Client: My target is a Clan AA aspartic protease from Sulfolobaceae. The site is a surface of strands and loops bearing both hydrophobic and polar side chains.

Target sequence: MRIRAKINDLEDWFTIDTGFSGEIMVNYEIFDKIPFPTFNAGFVCITENECYAAFGKISTLRILGNEINTVVLWIPQLDENLIGEGALIKLGLVINYKDLNVLDP

Starting nanobody: EVQLVESGGGLVQPGGSLRLSCAASRFTMSVIYLYWVRQAPGKGLEWVSEIFPITGETKYPDSVKGRFTISRDNAKNTLYLQMNSLRPEDTAVYYCAALVVSFDEGRVNFSYYRGQGTLVTVSS

Predicted structure:
Amino acid sequence: MRIRAKINDLEDWFTIDTGFSGEIMVNYEIFDKIPFPTFNAGFVCITENECYAAFGKISTLRILGNEINTVVLWIPQLDENLIGEGALIKLGLVINYKDLNVLDP
Amino acid sequence: EVQLVESGGGLVQPGGSLRLSCAASRFTMSVIYLYWVRQAPGKGLEWVSEIFPITGETKYPDSVKGRFTISRDNAKNTLYLQMNSLRPEDTAVYYCAALVVSFDEGRVNFSYYRGQGTLVTVSS
Repeated sequence: MRIRAKINDLEDWFTIDTGFSGEIMVNYEIFDKIPFPTFNAGFVCITENECYAAFGKISTLRILGNEINTVVLWIPQLDENLIGEGALIKLGLVINYKDLNVLDP
Repeated sequence: EVQLVESGGGLVQPGGSLRLSCAASRFTMSVIYLYWVRQAPGKGLEWVSEIFPITGETKYPDSVKGRFTISRDNAKNTLYLQMNSLRPEDTAVYYCAALVVSFDEGRVNFSYYRGQGTLVTVSS
């Protein structure tokens, strides 16, 4: 399941992965363009047994007209655009498993 | 949880100075970075200063370097932003913010806390 999300002023497709316990992950192309200082996020675990070195920035995240400021991660080994459950919760969005989309309730 | 409250915003003429304050509930060891950030209407978030509390090291983007100074008073749990040589493009809502590390079930988590903001308008 993929959705459009806006990171700062950049919009792209993101895969929804409820197994990702973090909030949001971006590829390098997006990460590099966020005007915020990079911090070392240490190891971030995608699953209980799958952990990777990560870097972070703070950015606005907008989905379906809802906006938050949140930590955005870049994991070089994965280099993917992912949205986790934490981001959906903070935005007040829900996954509709019947129709396989995201709703603003 | 970190509570942050900004104050000191207002209307100032170009070339003027303004000092923003941020009262924090406390600065704990879990606070990794403190920031001043700003957001102009219709624009994305822009950082304008960063301080690493453990060492006191500061960073600034080129747009404000030499004009803005971040500092803190540990005894008062207060963060400051001294803004000099203000320009119309510095007009924005300014927020103080904290990046906090926490530990939950063996996982390292990062949380971002931001105050409600204070408006700075630089206009003739």

Consultant: All structures and outcomes here are computed, not measured. Numbering is sequential along each chain, with no antibody scheme. Each variant is built on and compared with the template, the best design so far.

Client: What does R107F+F110L in CDR3 do?

Consultant: It underperforms in silico. Binder Arg107 hydrogen-bonds to target Ser21, while binder Phe110 rests against target Phe39 and Ala41. The swaps remove a hydrogen-bond donor and a packing ring, and no reliable pose emerges to show which matters.

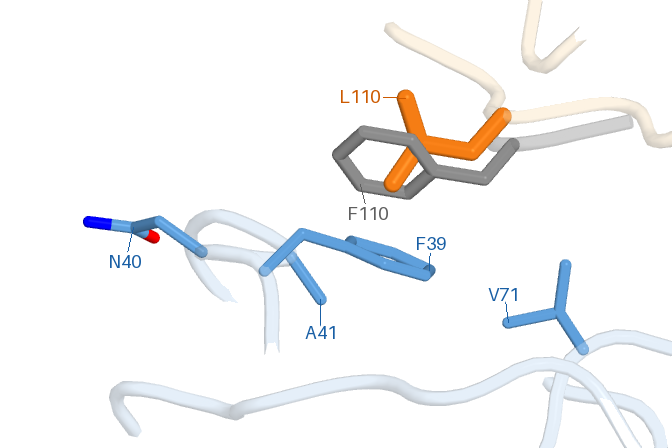
F110L, with the old side chain gray, the new one orange, and target residues including Phe39 and Ala41 blue. Dashes in these pictures mark polar contacts in a single prediction; the discussion ignores those that don't recur across predictions.

Client: And R107G+Y112A?

Consultant: That is predicted to be severely damaging. Glycine cannot make the side-chain bond to target Ser21, and alanine lacks the ring that binder Tyr112 lays against target Ile58 and Asn69. The variant cannot be placed confidently.

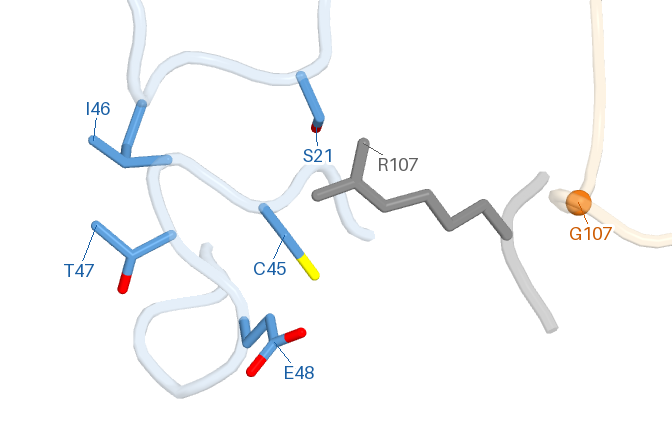
R107G near target Ser21 and Cys45.

Client: What about R107K+Y112R?

Consultant: It underperforms badly in silico, with no dependable pose. Lysine keeps the positive charge, while arginine brings a new one near the target's hydrophobic Ile58. That may fit poorly, but neither swap is isolated.

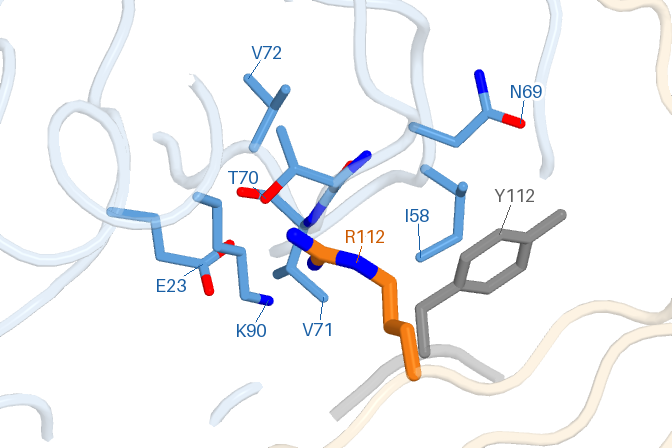
Y112R overlaid on the template's pose, near target Ile58, Asn69 and Lys90.

Client: How does Y35M+R107H fare?

Consultant: The pair is predicted to be highly damaging. Binder Tyr35, in CDR1, lies against target Phe36. Flexible methionine may replace that ring poorly, and histidine has less reach toward target Ser21 than arginine, but the new contacts are unresolved.

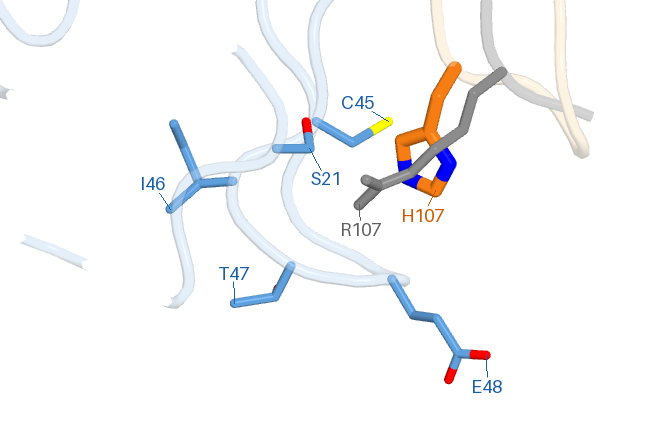
R107H near target Ser21 and Cys45.

Client: And Y35W+L99T?

Consultant: This heavily underperforms in silico, without a credible pose. Tryptophan might crowd target Phe36, while threonine offers target Phe39 less hydrophobic surface than binder Leu99 does.

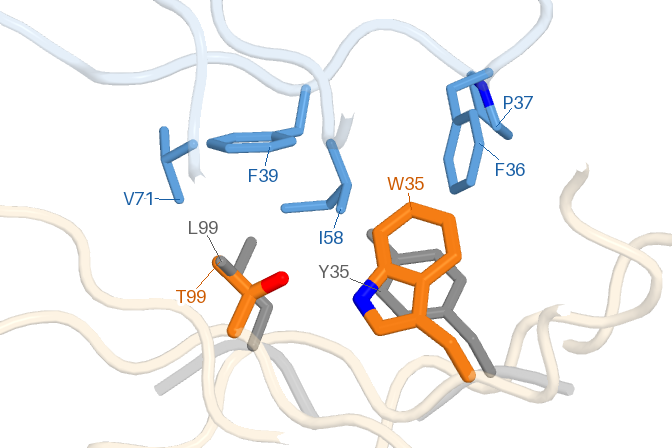
Y35W+L99T beside target Phe36, Pro37 and Phe39.

Client: What happens with Y35V+L99S?

Consultant: It too is predicted to be very damaging. Both side chains shrink, plausibly leaving target Phe36 and Phe39 poorly covered, though the complex is too uncertain to confirm that.

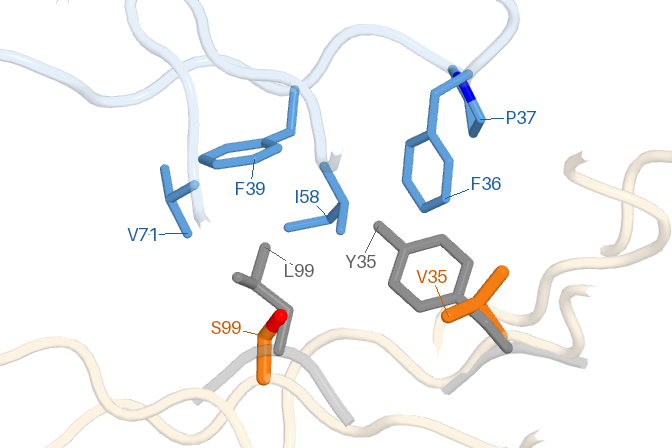
Y35V+L99S overlaid on the template's pose, near target Phe36 and Phe39.

Client: And Y35R+F110L?

Consultant: In silico, it underperforms by a wide margin and finds no convincing placement. The binder rings meeting target Phe36 and Phe39 both disappear, and a charged chain and a smaller aliphatic one probably suit those flat, nonpolar partners less well.

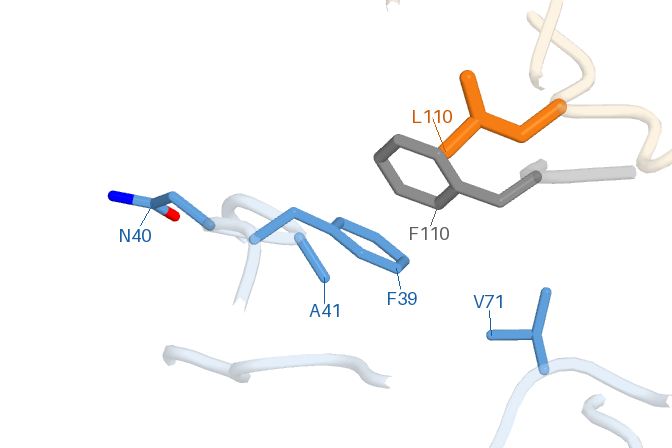
F110L overlaid on the template's pose, near target Phe39 and Ala41.

Client: What about V108R+F110Y?

Consultant: This outperforms the start in silico and becomes the template. Binder Tyr110 keeps phenylalanine's packing against target Phe39 and Ala41, adds target Val71, and hydrogen-bonds to the Ala41 backbone. A ring tipped with a hydroxyl seems suited to a hydrophobic patch beside exposed backbone. Binder Arg108 grazes target Ala41 and Gly42, where valine has no steady contact, so either swap may contribute.

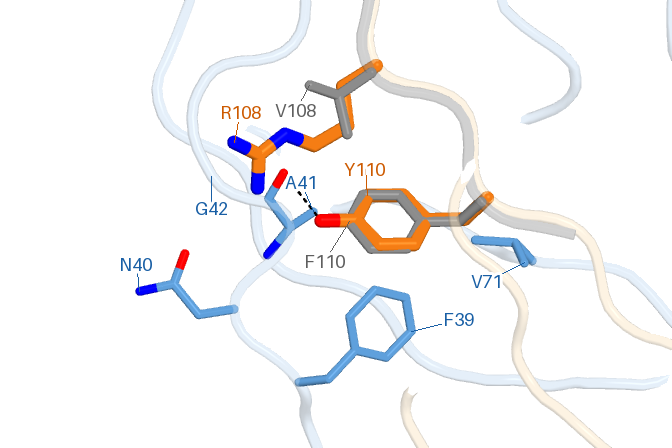
V108R+F110Y beside target Phe39, Ala41, Gly42 and Val71.

Client: How does E50L+L99F compare?

Consultant: It is predicted to be strongly damaging, and its pose is uncertain. Binder Glu50, in CDR2, leans on target Pro37, and leucine removes its charge. Phenylalanine may also be too bulky where binder Leu99 meets target Phe39.

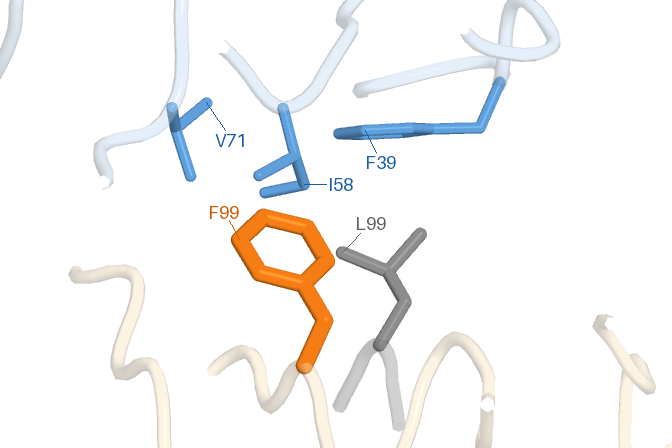
L99F near target Phe39, Ile58 and Val71.

Client: And L99Y+Y112Q?

Consultant: That greatly underperforms in silico. Tyrosine could crowd target Phe39, while glutamine takes aromatic surface away from target Ile58 and Asn69. Without a trustworthy pose, both remain inferences.

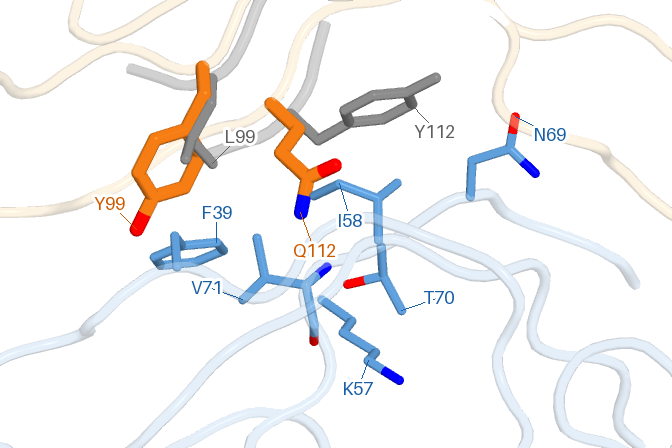
L99Y+Y112Q overlaid on the template's pose, near target Phe39, Ile58 and Asn69.

Client: What does R107I+Y112F do?

Consultant: It is predicted to be advantageous, and both swaps carry forward. Without the hydroxyl, binder Phe112 still meets target Ile58 and Asn69 and adds Ser59 and Thr70. Binder Arg107 by now only brushes target Ser21 and Cys45, so isoleucine's lack of steady contact probably costs little. Next door, binder Arg108 gains a hydrogen bond to the target's Ala41 backbone.

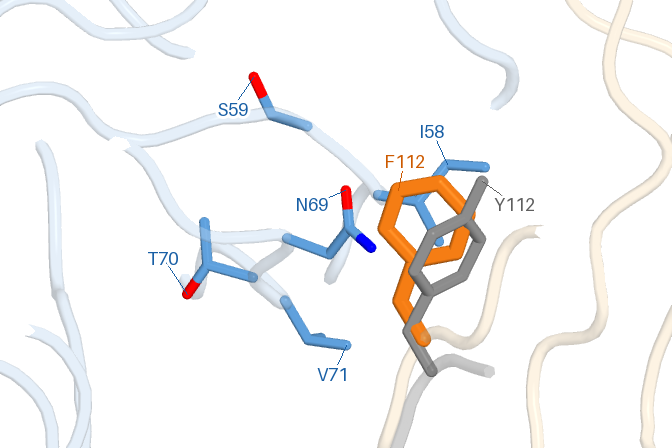
Y112F beside target Ile58, Ser59, Asn69 and Thr70.

Client: And E50K+F112L?

Consultant: It underperforms the template in silico. Lysine only skims target Pro37, where glutamate packs. Leucine retains target Ile58 and Asn69 but loses Ser59 and Thr70. The backbone hydrogen bond from binder framework Leu45 to target Asn8 also goes, suggesting a looser fit overall.

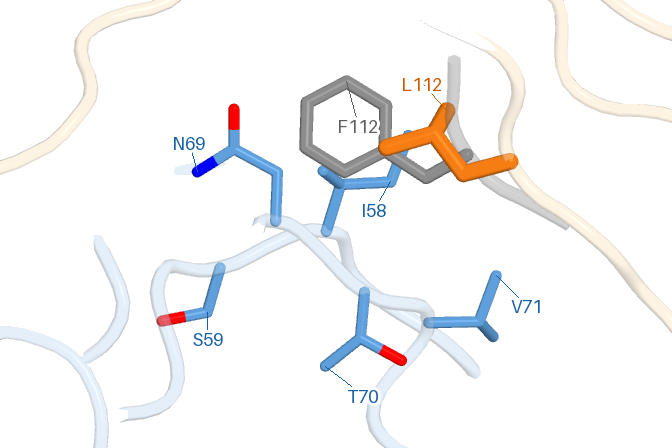
F112L beside target Ile58, Ser59, Asn69 and Thr70.

Client: How about Y110L+F112R?

Consultant: Those swaps are predicted to be severely damaging, with no reliable placement. Leucine lacks both the ring covering target Phe39 and Val71 and a hydroxyl for the Ala41 backbone. Arginine again puts charge near target Ile58.

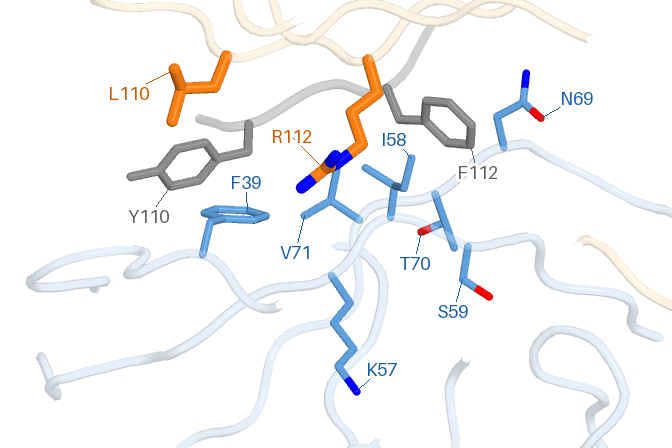
Y110L+F112R overlaid on the template's pose, near target Phe39, Ile58 and Val71.

Client: And S102Y+F112A?

Consultant: It outperforms in silico, giving a new template. Binder Ala112 keeps only target Ile58 of the ring's packing partners, but its backbone hydrogen-bonds to target Lys90. Binder Tyr102 lightly touches target Ser21 and Gly86, where serine has no steady contact. Further hydrogen bonds appear, from binder Arg108 to the target's Phe43 backbone, and from binder Asn109 to target Ser21 and the Gly22 backbone.

CDR3 may be settling differently against the target. Alanine at 112 also occurs in the damaging R107G+Y112A, so its value probably depends on the surrounding residues.

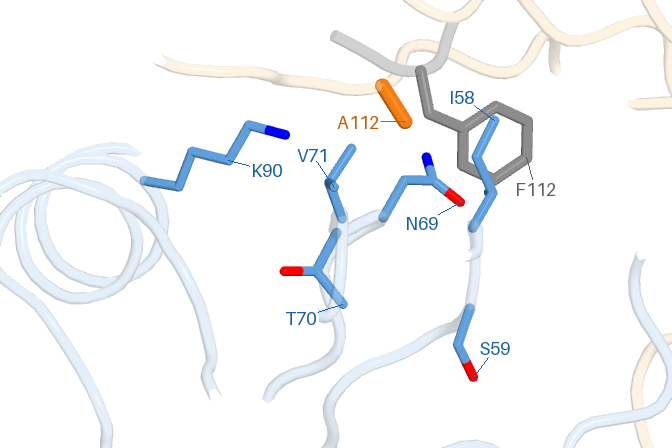
F112A near target Ile58, Asn69 and Lys90.

Client: What happens with L99V+R108P?

Consultant: It sharply underperforms in silico. Valine keeps leucine's contacts with target Phe39 and Ile58 and adds Val71, while binder Ala112 gains target Thr70. Proline, however, merely grazes target Phe43, losing arginine's hydrogen bonds to the Ala41 and Phe43 backbone. That loss, or proline's rigidity, likely outweighs the extra packing.

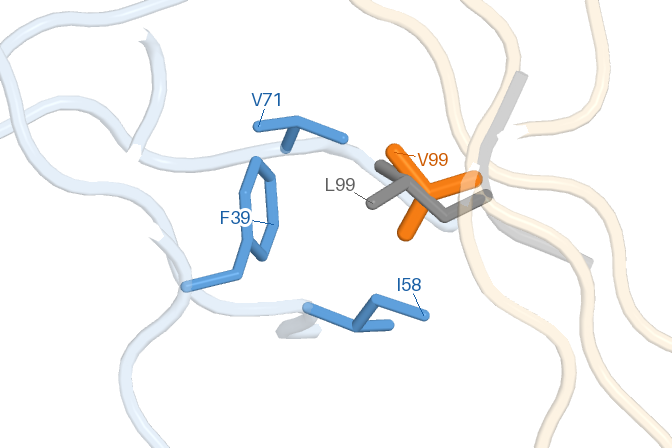
L99V beside target Phe39, Ile58 and Val71.

Client: And E50Y+S111E?

Consultant: This is predicted to be highly damaging, leaving the pose unresolved. Binder Ser111 hydrogen-bonds to target Glu23 and Lys90. Glutamate is longer and could repel Glu23, while tyrosine may crowd target Pro37.

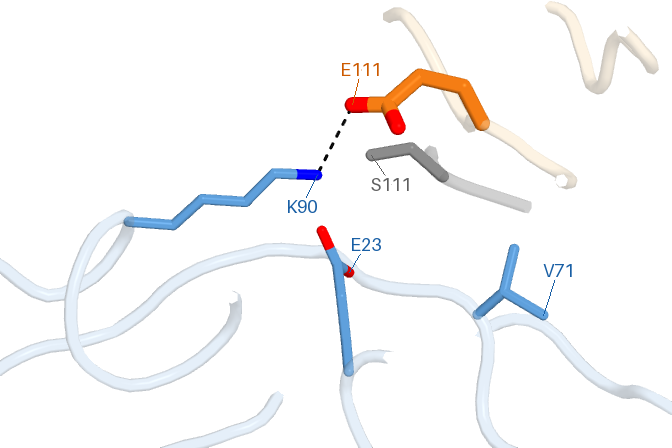
S111E near target Glu23, Val71 and Lys90.

Client: What about I107G+R108V?

Consultant: In silico, it underperforms heavily and has no convincing pose. Binder Ile107 only brushes target Ser21 and Cys45, but glycine may loosen the loop. Valine cannot reproduce arginine's side-chain hydrogen bonding along the target backbone at Ala41 and Phe43.

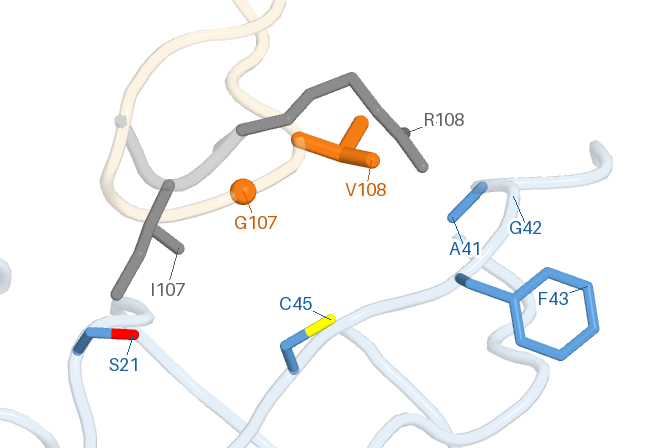
I107G+R108V near target Ser21, Ala41 and Phe43.

Client: And S111F+A112D?

Consultant: The combination is predicted to be very damaging. Phenylalanine removes the hydroxyl serving target Glu23 and Lys90, and aspartate puts charge where alanine meets target Ile58. Either could be responsible, since the new contacts are uncertain.

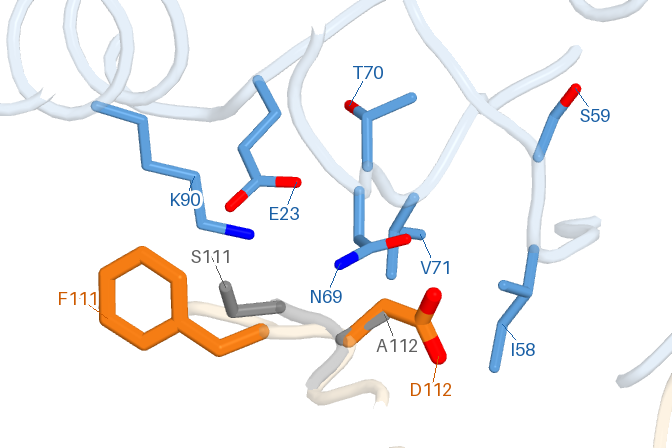
S111F+A112D overlaid on the template's pose, near target Glu23, Ile58 and Lys90.

Client: Which design is best overall?

Consultant: The one carrying S102Y+R107I+V108R+F110Y+Y112A. It far outperforms the start in silico, and its predicted interface is moderately confident.

Its sequence: EVQLVESGGGLVQPGGSLRLSCAASRFTMSVIYLYWVRQAPGKGLEWVSEIFPITGETKYPDSVKGRFTISRDNAKNTLYLQMNSLRPEDTAVYYCAALVVYFDEGIRNYSAYRGQGTLVTVSS

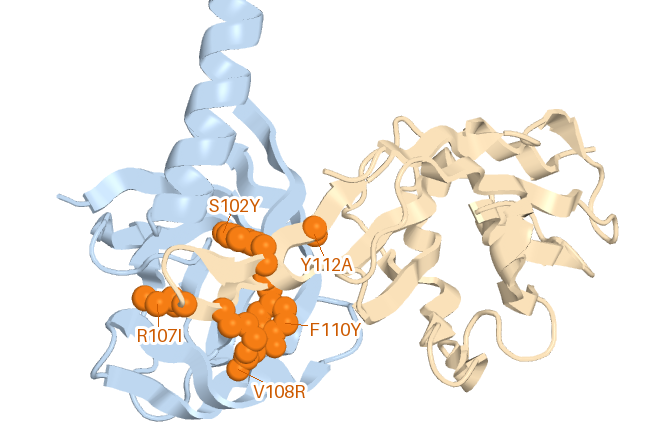
The whole final complex, with the target pale blue, the binder pale orange, and side chains that differ from the start as orange spheres.

Client: So what does this target want from a binder?

Consultant: The predictions favor hydrophobic packing bordered by hydrogen bonds. Binder Tyr35 and Trp47 cover target Phe36 and Pro37, with binder Glu50 alongside, and the binder's medium-sized Leu99 meets target Phe39 and Ile58. Binder Tyr110 supplies both a ring and a bond to the target backbone.

Around it, they favor long, hydrogen-donating Arg108 for the target's Ala41 and Phe43 backbone, Asn109 for target Ser21 and Gly22, and small, polar Ser111 for target Glu23 and Lys90. In this setting compact Ala112 suits the loop, while framework Arg114 holds target Asn69.

They disfavor removing the binder's rings at 35 and 110, bulky or polar residues at 99, replacing Glu50, Arg108 or Ser111, and charge at 112. Every swap comes paired with another, so each caution about a single position remains an inference.